The target is V-type ATP synthase subunit E from Bacteroidota, or possibly one domain of it: MQLENKRKEKKFPGRIVWMLCYFCYIRKIIKGYKNQYDMQTKLQELTEKIYKEGVEKAQAEADKLLAEAHQKAQDIINQTKRQAEKIMQDADKNASLLKKNSINELQLAGRQSISDLKQKVVGLLERETLSTHTKSAFADQQFVQELILAVVQNWKPNESDTVDLQLLLPKSKENEFQSFLKQKVQAYFDKGLQVTWSERMKNGFKIGPKDGGYLVSFSDEDFDNFFISYLRPMLVELLFGEK

The starting design is a 76-residue minibinder: MTEEERMKYKMKMAVIAIKMMTGGGDDQKEKLGIQLLKTVKKMFKADGADDEILDLIDEKIDKLKEKLKEKEEENQ

The predicted pose of the binder on its target:
Amino acid sequence: MQLENKRKEKKFPGRIVWMLCYFCYIRKIIKGYKNQYDMQTKLQELTEKIYKEGVEKAQAEADKLLAEAHQKAQDIINQTKRQAEKIMQDADKNASLLKKNSINELQLAGRQSISDLKQKVVGLLERETLSTHTKSAFADQQFVQELILAVVQNWKPNESDTVDLQLLLPKSKENEFQSFLKQKVQAYFDKGLQVTWSERMKNGFKIGPKDGGYLVSFSDEDFDNFFISYLRPMLVELLFGEK
Amino acid sequence: MTEEERMKYKMKMAVIAIKMMTGGGDDQKEKLGIQLLKTVKKMFKADGADDEILDLIDEKIDKLKEKLKEKEEENQ
């Protein structure tokens, strides 16, 4: 049985070739769609990655800027706080110094005021002691009697009860002295007081120890000297003495 | 103030001052000091002294009165 088909020699291979070409064609088409889908997905992923990294970088820079701003704000607050403390400290120091200086000035003014008062009082006393009208003080019998009594009562050189004194009185005034001597001085005669009369004396008196060899004279001239030498310093001590 | 009045004040002050100079006892010193300052005050007032001076004298009189009172309490 002879082969009829000269043409079909290897025709079977032709159909196989068609089927293989068809599968290759379909595989190329499917591979083309798969590549397009993969590229679109990778582009979308890249775009999202760039966007996310951009947002993260912007957020990190914003956070850094905020941190720097907070640090600068804190530095300003701290510097201002230190400046405020210095201002307050300087103000307190200056107030304390002003108070101290004001107290010192008041103390100086007080001392000057006291000194001025002292000079006014001394000036008044000097005006009284420079008077020429003391010439007749020892013509006043009451003053002389009071002065004699003051000396006799307080004359205690030995802290003894004895009055060992000689009193010299003007003879011309004997009558004026008699009642005084009898009424006020009589007790001192018993204690040793001796009275002697002088015809030379017109006013005043002299007094001293018996047989002591001296007599203290009380006259108008002695009275002026008493004011200058004793009364004025005594008054100054009473008015301006401490304690 | 007349010269007679001035002389009377000076004589009173002299008698008090001699009592203070010749007197004994610490308690009499304050009493006589008070009397002396009162006499000085009367003289200055009669002479027309400023109230500031008279107030100074009064202050010292009051201090002496306080000292006298303290000494009298200590002696009891």

The site is mostly helical and hydrophobic. The binder's first helix lies against the target's Phe143, Phe223, Phe226 and Phe227, while its second and third helices meet a leucine-rich surface that includes Leu117, Leu124, Leu235 and Leu239. The site also has charged residues, such as Lys120 and Glu128. Every residue numbered above 100 belongs to the target, and the others mentioned belong to the binder.

All structures and binding effects here are inferred by computation, not measured. Each step edits the incumbent, the best design so far.

Q: Val15, in helix 1, rests against Phe143 and Glu146. What happens on changing valine 15 to tryptophan?

A: Predicted binding is reduced, and the starting design stays. Trp15 touches Ala150, Val151 and Asn154 instead, and hydrogen bonds to the Ala150 backbone. The big ring probably cannot fit where valine sat, and its new contacts seem a poor exchange.

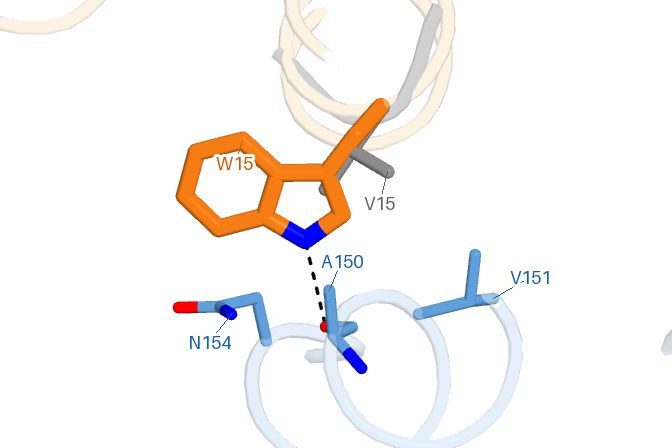
Valine 15 to tryptophan, with the old side chain in gray, the new one in orange, and the target's Ala150, Val151 and Asn154 in blue. The close-ups each come from a single predicted structure, whose polar contacts are dashed; some don't hold up in repeat predictions, and the text doesn't count them.

Q: Glu3 in helix 1 grazes Ser131, Met43 in helix 2 touches Glu128, and Ile53 in helix 3 meets Lys120. What about glutamate 3 to isoleucine, methionine 43 to leucine and isoleucine 53 to phenylalanine?

A: This design is predicted to bind far more weakly. Ile3 finds His133, Leu43 has no lasting contact, and Phe53 moves onto Leu117. The binder's Glu52 loses Leu117, and Phe44 loses Leu125. The new ring may crowd its neighbours, though any of the edits could contribute.

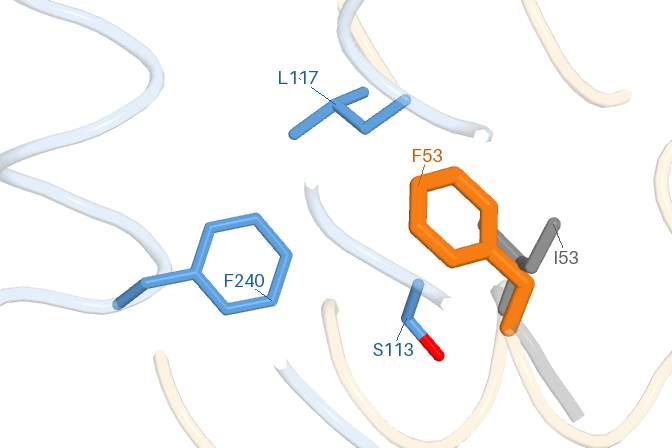
Isoleucine 53 to phenylalanine, with the target's Ser113, Leu117 and Phe240.

Q: Thr22 in helix 1 touches Asn154, Phe44 in helix 2 sits on Leu124 and Leu125, and Lys67 in helix 3 brushes Lys243. How do threonine 22 to arginine, phenylalanine 44 to tyrosine and lysine 67 to glutamate fare?

A: The result is less likely to bind, by the model. Arg22 adds Trp155, Tyr44 trades Leu125 for packing and a backbone hydrogen bond at Val121, and Glu67 has no steady partner. Leu36 loses Leu238, and Lys60 loses its hydrogen bond to Leu239, losses that may outweigh the gains.

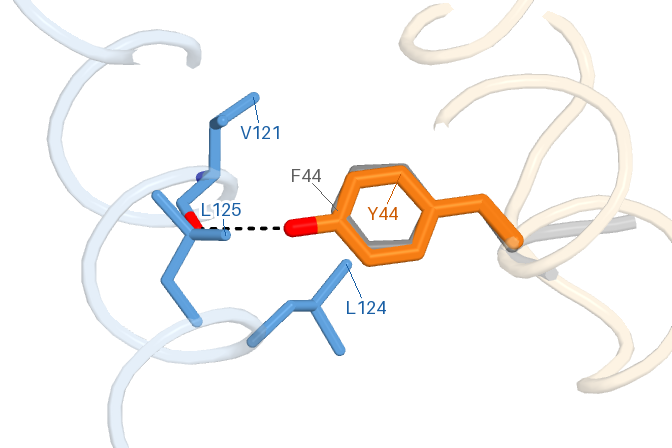
Phenylalanine 44 to tyrosine, beside the target's Val121, Leu124 and Leu125.

Q: Met11, in helix 1, lies against Ala137 and Phe143. What does methionine 11 to glutamine do?

A: Predicted binding is improved, and this becomes the incumbent. Gln11 keeps Phe143 and hydrogen bonds to the backbone of Ala137. An amide likely suits this spot because the target's loop offers a polar backbone partner.

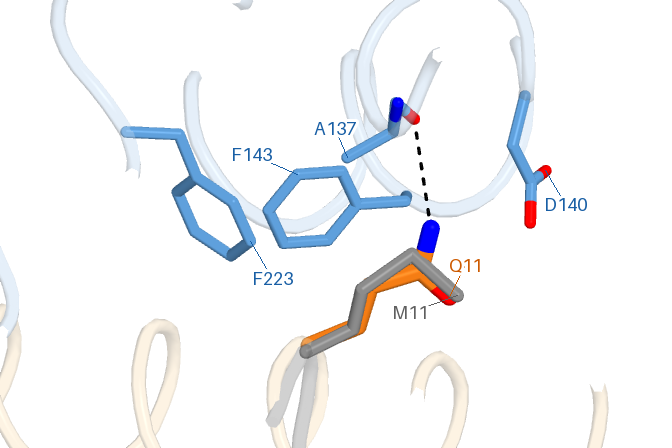
Methionine 11 to glutamine, near the target's Ala137, Asp140 and Phe143.

Q: Ile18, in helix 1, contacts Leu147, Ala150 and Phe226. What follows from isoleucine 18 to valine?

A: Predicted binding is about the same, so Ile18 stays. Valine holds the same partners and adds Val151, suggesting that a slightly smaller branched side chain can do this job.

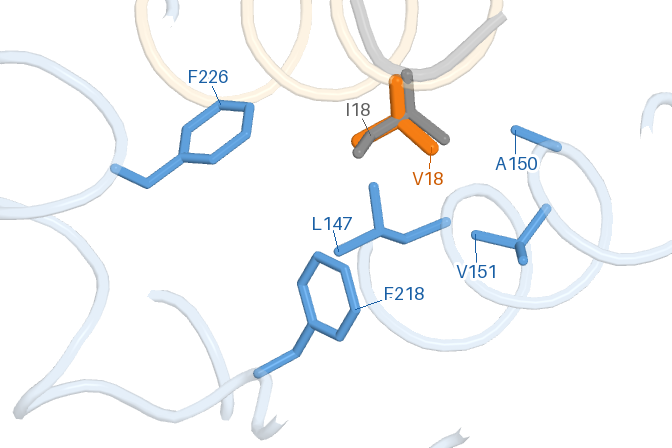
Isoleucine 18 to valine, among the target's Leu147, Ala150, Val151 and Phe226.

Q: Ala14, in helix 1, faces Phe143, Phe223 and Phe226. What is the effect of alanine 14 to phenylalanine?

A: The design is about as likely to bind, by the model, and the edit is dropped. The ring also reaches Leu147 and Phe218, and Met7 gains Phe223. However, Lys10 loses a salt bridge with Asp224 and Ile18 loses Ala150, so gains and losses may cancel.

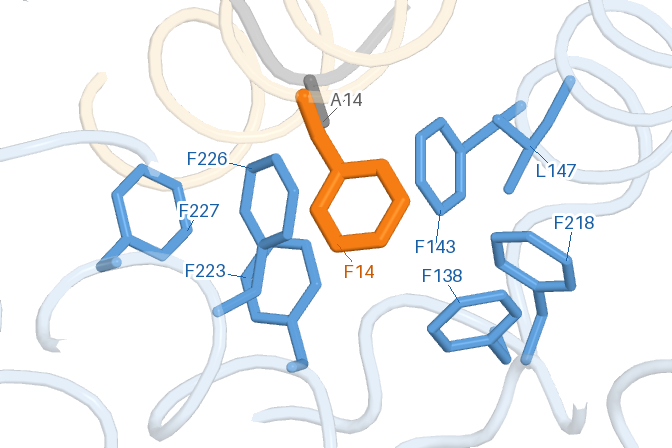
Alanine 14 to phenylalanine, among the target's Phe143, Leu147, Phe218, Phe223 and Phe226.

Q: Gln11 touches Phe143 and bonds to the Ala137 backbone. How does glutamine 11 to aspartate compare?

A: Predicted binding is sharply reduced. Asp11 still touches Phe143, but loses the hydrogen bond and puts a negative charge near Asp140. The bridge from Lys10 to Asp224 also goes. Repulsion and the missing hydrogen bond donor are the likely causes.

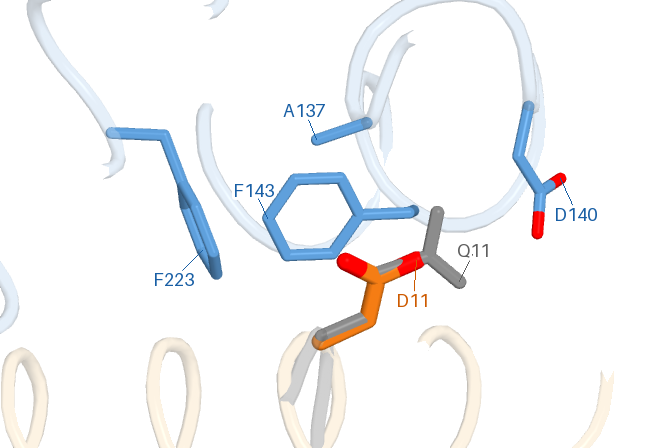
Glutamine 11 to aspartate, near the target's Ala137, Asp140 and Phe143.

Q: In helix 1, Arg6 pairs with Glu128, while Lys10 bridges to Asp224, bonds to the Glu128 backbone and lies on Phe223 and Phe227. Both touch Thr132, and Ile53 meets Lys120 and Leu124. What comes of arginine 6 to leucine, lysine 10 to methionine and isoleucine 53 to aspartate?

A: The variant is predicted to bind more weakly. Leu6 touches Arg127 and Glu128, Met10 touches Leu125, Glu128 and Phe227, and Asp53 forms a salt bridge with Lys120. That bridge may not repay the polar links lost from helix 1, though this step cannot separate the edits.

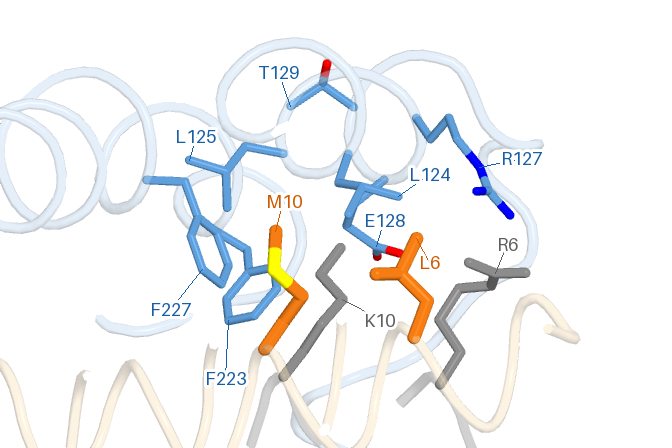
Lysine 10 to methionine and arginine 6 to leucine, with the target's Arg127, Glu128 and Phe227.

Q: Glu3 skims Ser131, and Arg6 and Lys10 hold their salt bridges to Glu128 and Asp224. What about glutamate 3 to aspartate, arginine 6 to glycine and lysine 10 to histidine?

A: Predicted binding is essentially unchanged, and the incumbent stands. Asp3 and Gly6 make no stable contact, while His10 hydrogen bonds to Glu128 and keeps Phe223 and Phe227. The two bridges appear dispensable, at least when position 10 retains both packing and a hydrogen bond.

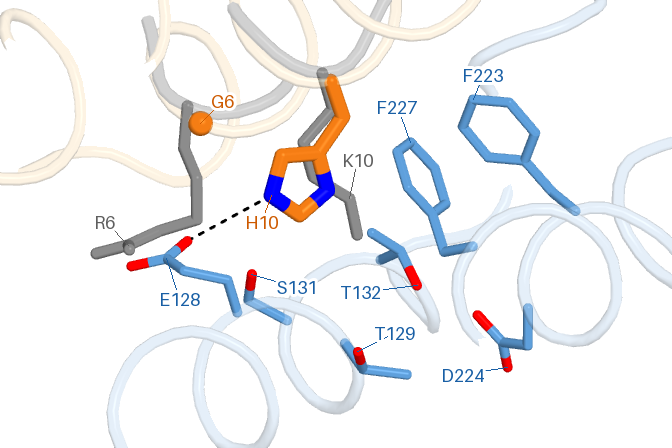
Lysine 10 to histidine and arginine 6 to glycine, with the target's Glu128, Phe223, Asp224 and Phe227.

Q: Ala14 still sits against Phe143, Phe223 and Phe226. What happens with alanine 14 to tyrosine?

A: This design is predicted to bind more tightly and takes over as the incumbent. Tyr14 adds Phe138, Leu147 and Phe218, while Met7 gains Phe223 and Ile18 loses Ala150. Filling the aromatic pocket probably helps, yet phenylalanine brought no gain. Tyrosine's edge may lie in reaching Phe138 or leaving Lys10 undisturbed, since its hydroxyl shows no hydrogen bond to the target.

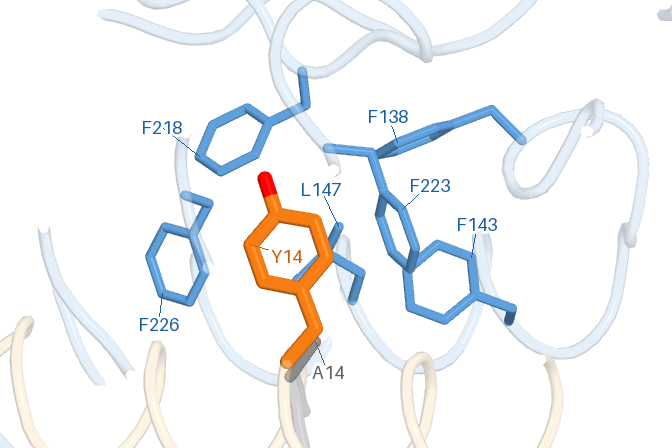
Alanine 14 to tyrosine, among the target's Phe138, Phe143, Leu147, Phe218, Phe223 and Phe226.

Q: Met7 in helix 1 touches Ala137 and Phe223; Ile18 touches Leu147, Phe218 and Phe226; Leu36 in helix 2 touches Leu231, Met234, Leu235 and Leu238. How do methionine 7 to tryptophan, isoleucine 18 to phenylalanine and leucine 36 to methionine fare?

A: Together they reduce predicted binding. Trp7 adds His133, Phe18 swaps Phe226 for Val151, and Met36 lets go of Met234. Gln11 loses its hydrogen bond to Ala137, so the added bulk may be unseating helix 1.

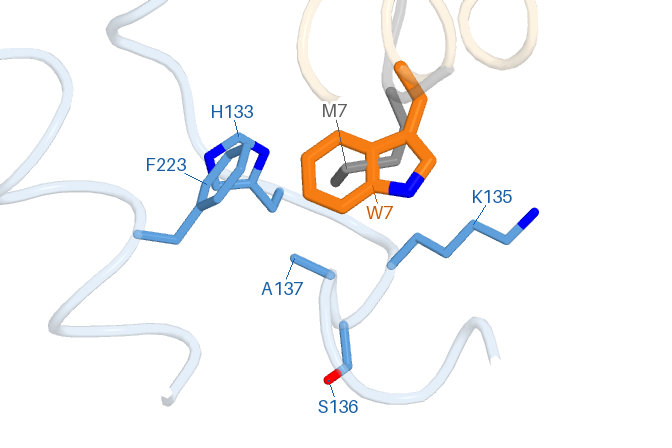
Methionine 7 to tryptophan, beside the target's His133, Ala137 and Phe223.

Q: Lys60, in helix 3, leans on Leu239. What does lysine 60 to arginine do?

A: Predicted binding hardly moves, and lysine stays. Arg60 hydrogen bonds to the backbones of Leu238, Leu239 and Gly241. Perhaps these bonds only repay the cost of shedding water and fixing a flexible side chain.

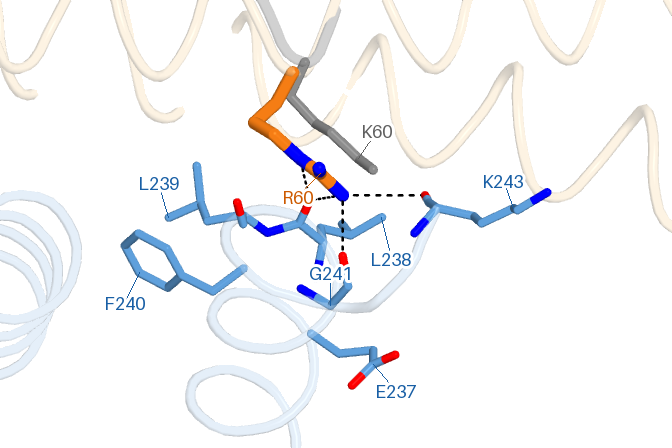
Lysine 60 to arginine, near the target's Leu238, Leu239 and Gly241.

Q: Thr22 now only brushes Ala150 and Asn154. What results from threonine 22 to leucine?

A: By the model, binding is about as likely as before, so the edit is not kept. Leu22 settles against Val151, Asn154 and Trp155. Losses elsewhere, including Lys10's hydrogen bond to Glu128, may offset that packing.

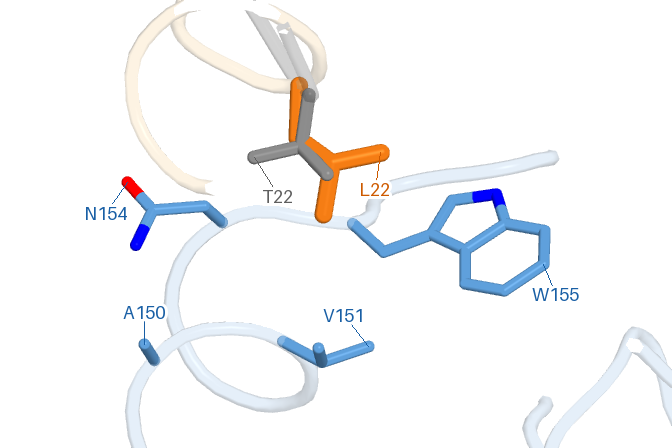
Threonine 22 to leucine, with the target's Val151, Asn154 and Trp155.

Q: Lys10 links to Glu128 and Asp224, Tyr14 fills the aromatic pocket, and Ile53 contacts Lys120, Val121 and Leu124. What about lysine 10 to valine, tyrosine 14 to phenylalanine and isoleucine 53 to glycine?

A: Weaker binding is predicted. Val10 touches Thr129 and Phe223 but lacks the polar links and Phe227, and Gly53 scarcely reaches Leu117. Phe14 keeps all of tyrosine's partners, which points toward the two shortened side chains, although the missing hydroxyl may also matter.

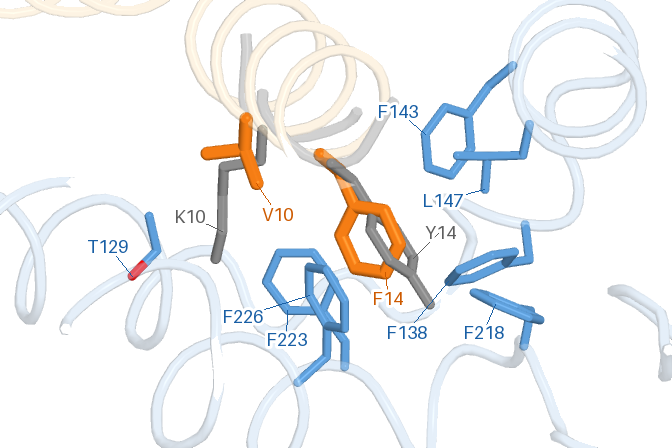
Tyrosine 14 to phenylalanine and lysine 10 to valine, with the target's Thr129, Phe138, Phe143 and Phe223.

Q: With Ile53 against Lys120, Val121 and Leu124, what does isoleucine 53 to valine do alone?

A: It leaves predicted binding roughly unchanged, and the incumbent holds. Val53 keeps only Leu124, while Lys60 gains a hydrogen bond to the Leu239 backbone. A modest aliphatic side chain seems sufficient here.

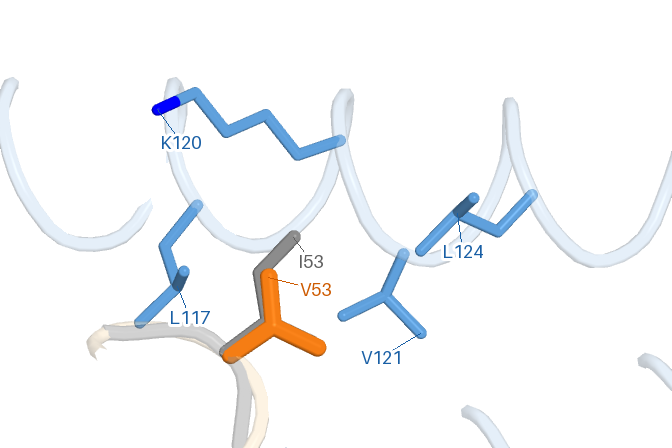
Isoleucine 53 to valine, near the target's Lys120, Val121 and Leu124.

Q: Glu52, in helix 3, touches Leu117 and forms a salt bridge with Lys120. How does glutamate 52 to isoleucine fare?

A: The design is predicted to bind about as tightly, so Glu52 remains. Ile52 only grazes Leu117, and Lys10 loses its bond to Glu128. The bridge to Lys120 probably contributes little, as is common where water competes for the charges.

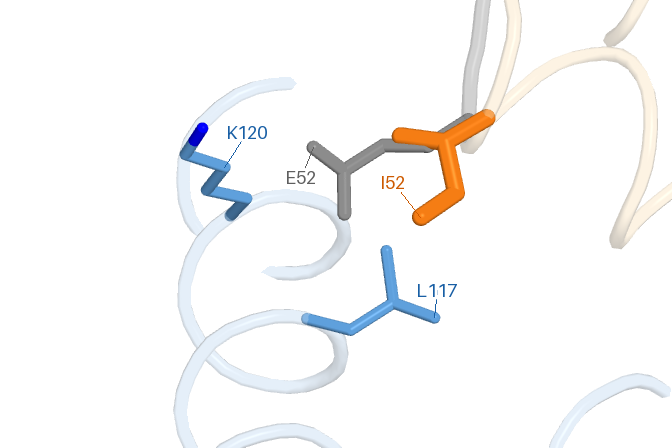
Glutamate 52 to isoleucine, beside the target's Leu117 and Lys120.

Q: Tyr14 occupies its pocket, while in helix 2 Leu37 meets Leu238 and Leu239, and Phe44 meets Leu124 and Leu125. What follows from tyrosine 14 to isoleucine, leucine 37 to glycine and phenylalanine 44 to valine?

A: The result is far less likely to bind, by the model. Ile14 loses Phe138, Leu147 and Phe218, Gly37 hardly reaches Leu238, and Val44 loses Leu125. Stripping hydrophobic packing from three places at once is the probable cause.

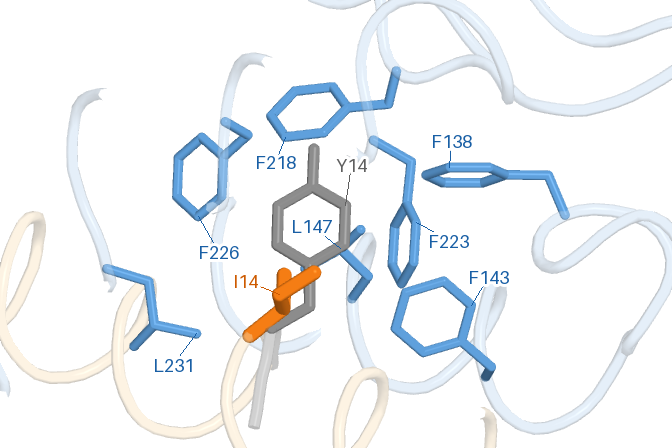
Tyrosine 14 to isoleucine, among the target's Phe138, Phe143, Leu147, Phe218, Phe223 and Phe226.

Q: Phe44 lies on Leu124 and Leu125, Asp47 in helix 2 sits near the like-charged Glu128, and Leu56 in helix 3 touches Phe240. What comes of phenylalanine 44 to tryptophan, aspartate 47 to alanine and leucine 56 to tyrosine?

A: Predicted binding is improved, and all three edits enter the incumbent. Trp44 keeps both leucines, adds Val121 and hydrogen bonds to Thr129. Ala47 rests against Glu128. Tyr56 contacts Leu117, Val121 and Leu239, bonding to the Leu239 backbone. Fuller packing, new hydrogen bonds and relief of repulsion may all help, but no edit can be credited alone.

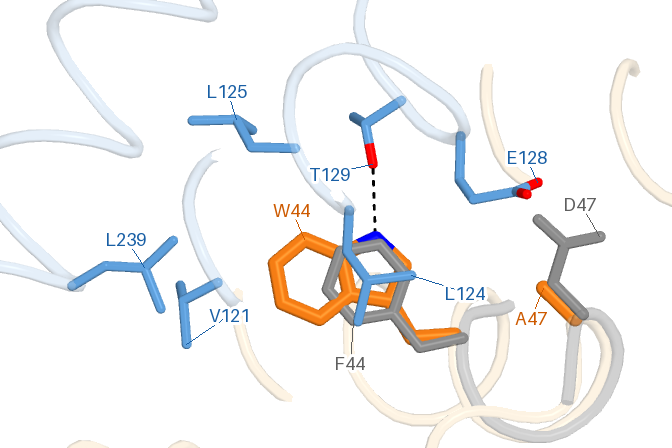
Phenylalanine 44 to tryptophan and aspartate 47 to alanine, with the target's Val121, Leu124, Leu125, Glu128 and Thr129.

The best design overall carries Gln11, Tyr14, Trp44, Ala47 and Tyr56, and by the model it is far more likely to bind than the start, with a confidently predicted interface: MTEEERMKYKQKMYVIAIKMMTGGGDDQKEKLGIQLLKTVKKMWKAAGADDEILDYIDEKIDKLKEKLKEKEEENQ

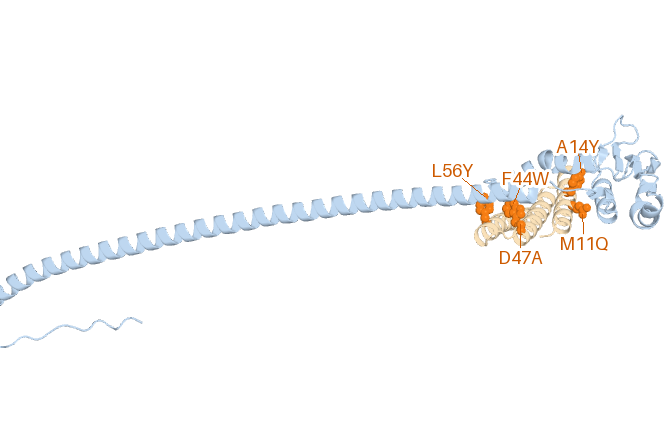
The final complex, with the target pale blue, the binder pale orange, and side chains that differ from the start as orange spheres.

The predictions favor a binder that covers both hydrophobic surfaces and makes hydrogen bonds at their edges. On helix 1, that means tyrosine at 14 in the phenylalanine-lined pocket, a neutral amide at 11 for the Ala137 backbone, compact branched side chains at 15 and 18, and a residue at 10 that can both pack and hydrogen bond. On helices 2 and 3, they favor large aromatics with hydrogen bond donors at 44 and 56 together with a small neutral residue at 47, tested only as a set, while 36, 37 and 53 stay aliphatic.

The predictions most clearly disfavor a negative charge at 11, beside Asp140, and tryptophan at 15. Combined edits also caution against adding bulk at 7, 18 and 53, or shrinking 14, 37 and 44 together. Extra contacts at 22 and 60 bring no predicted gain.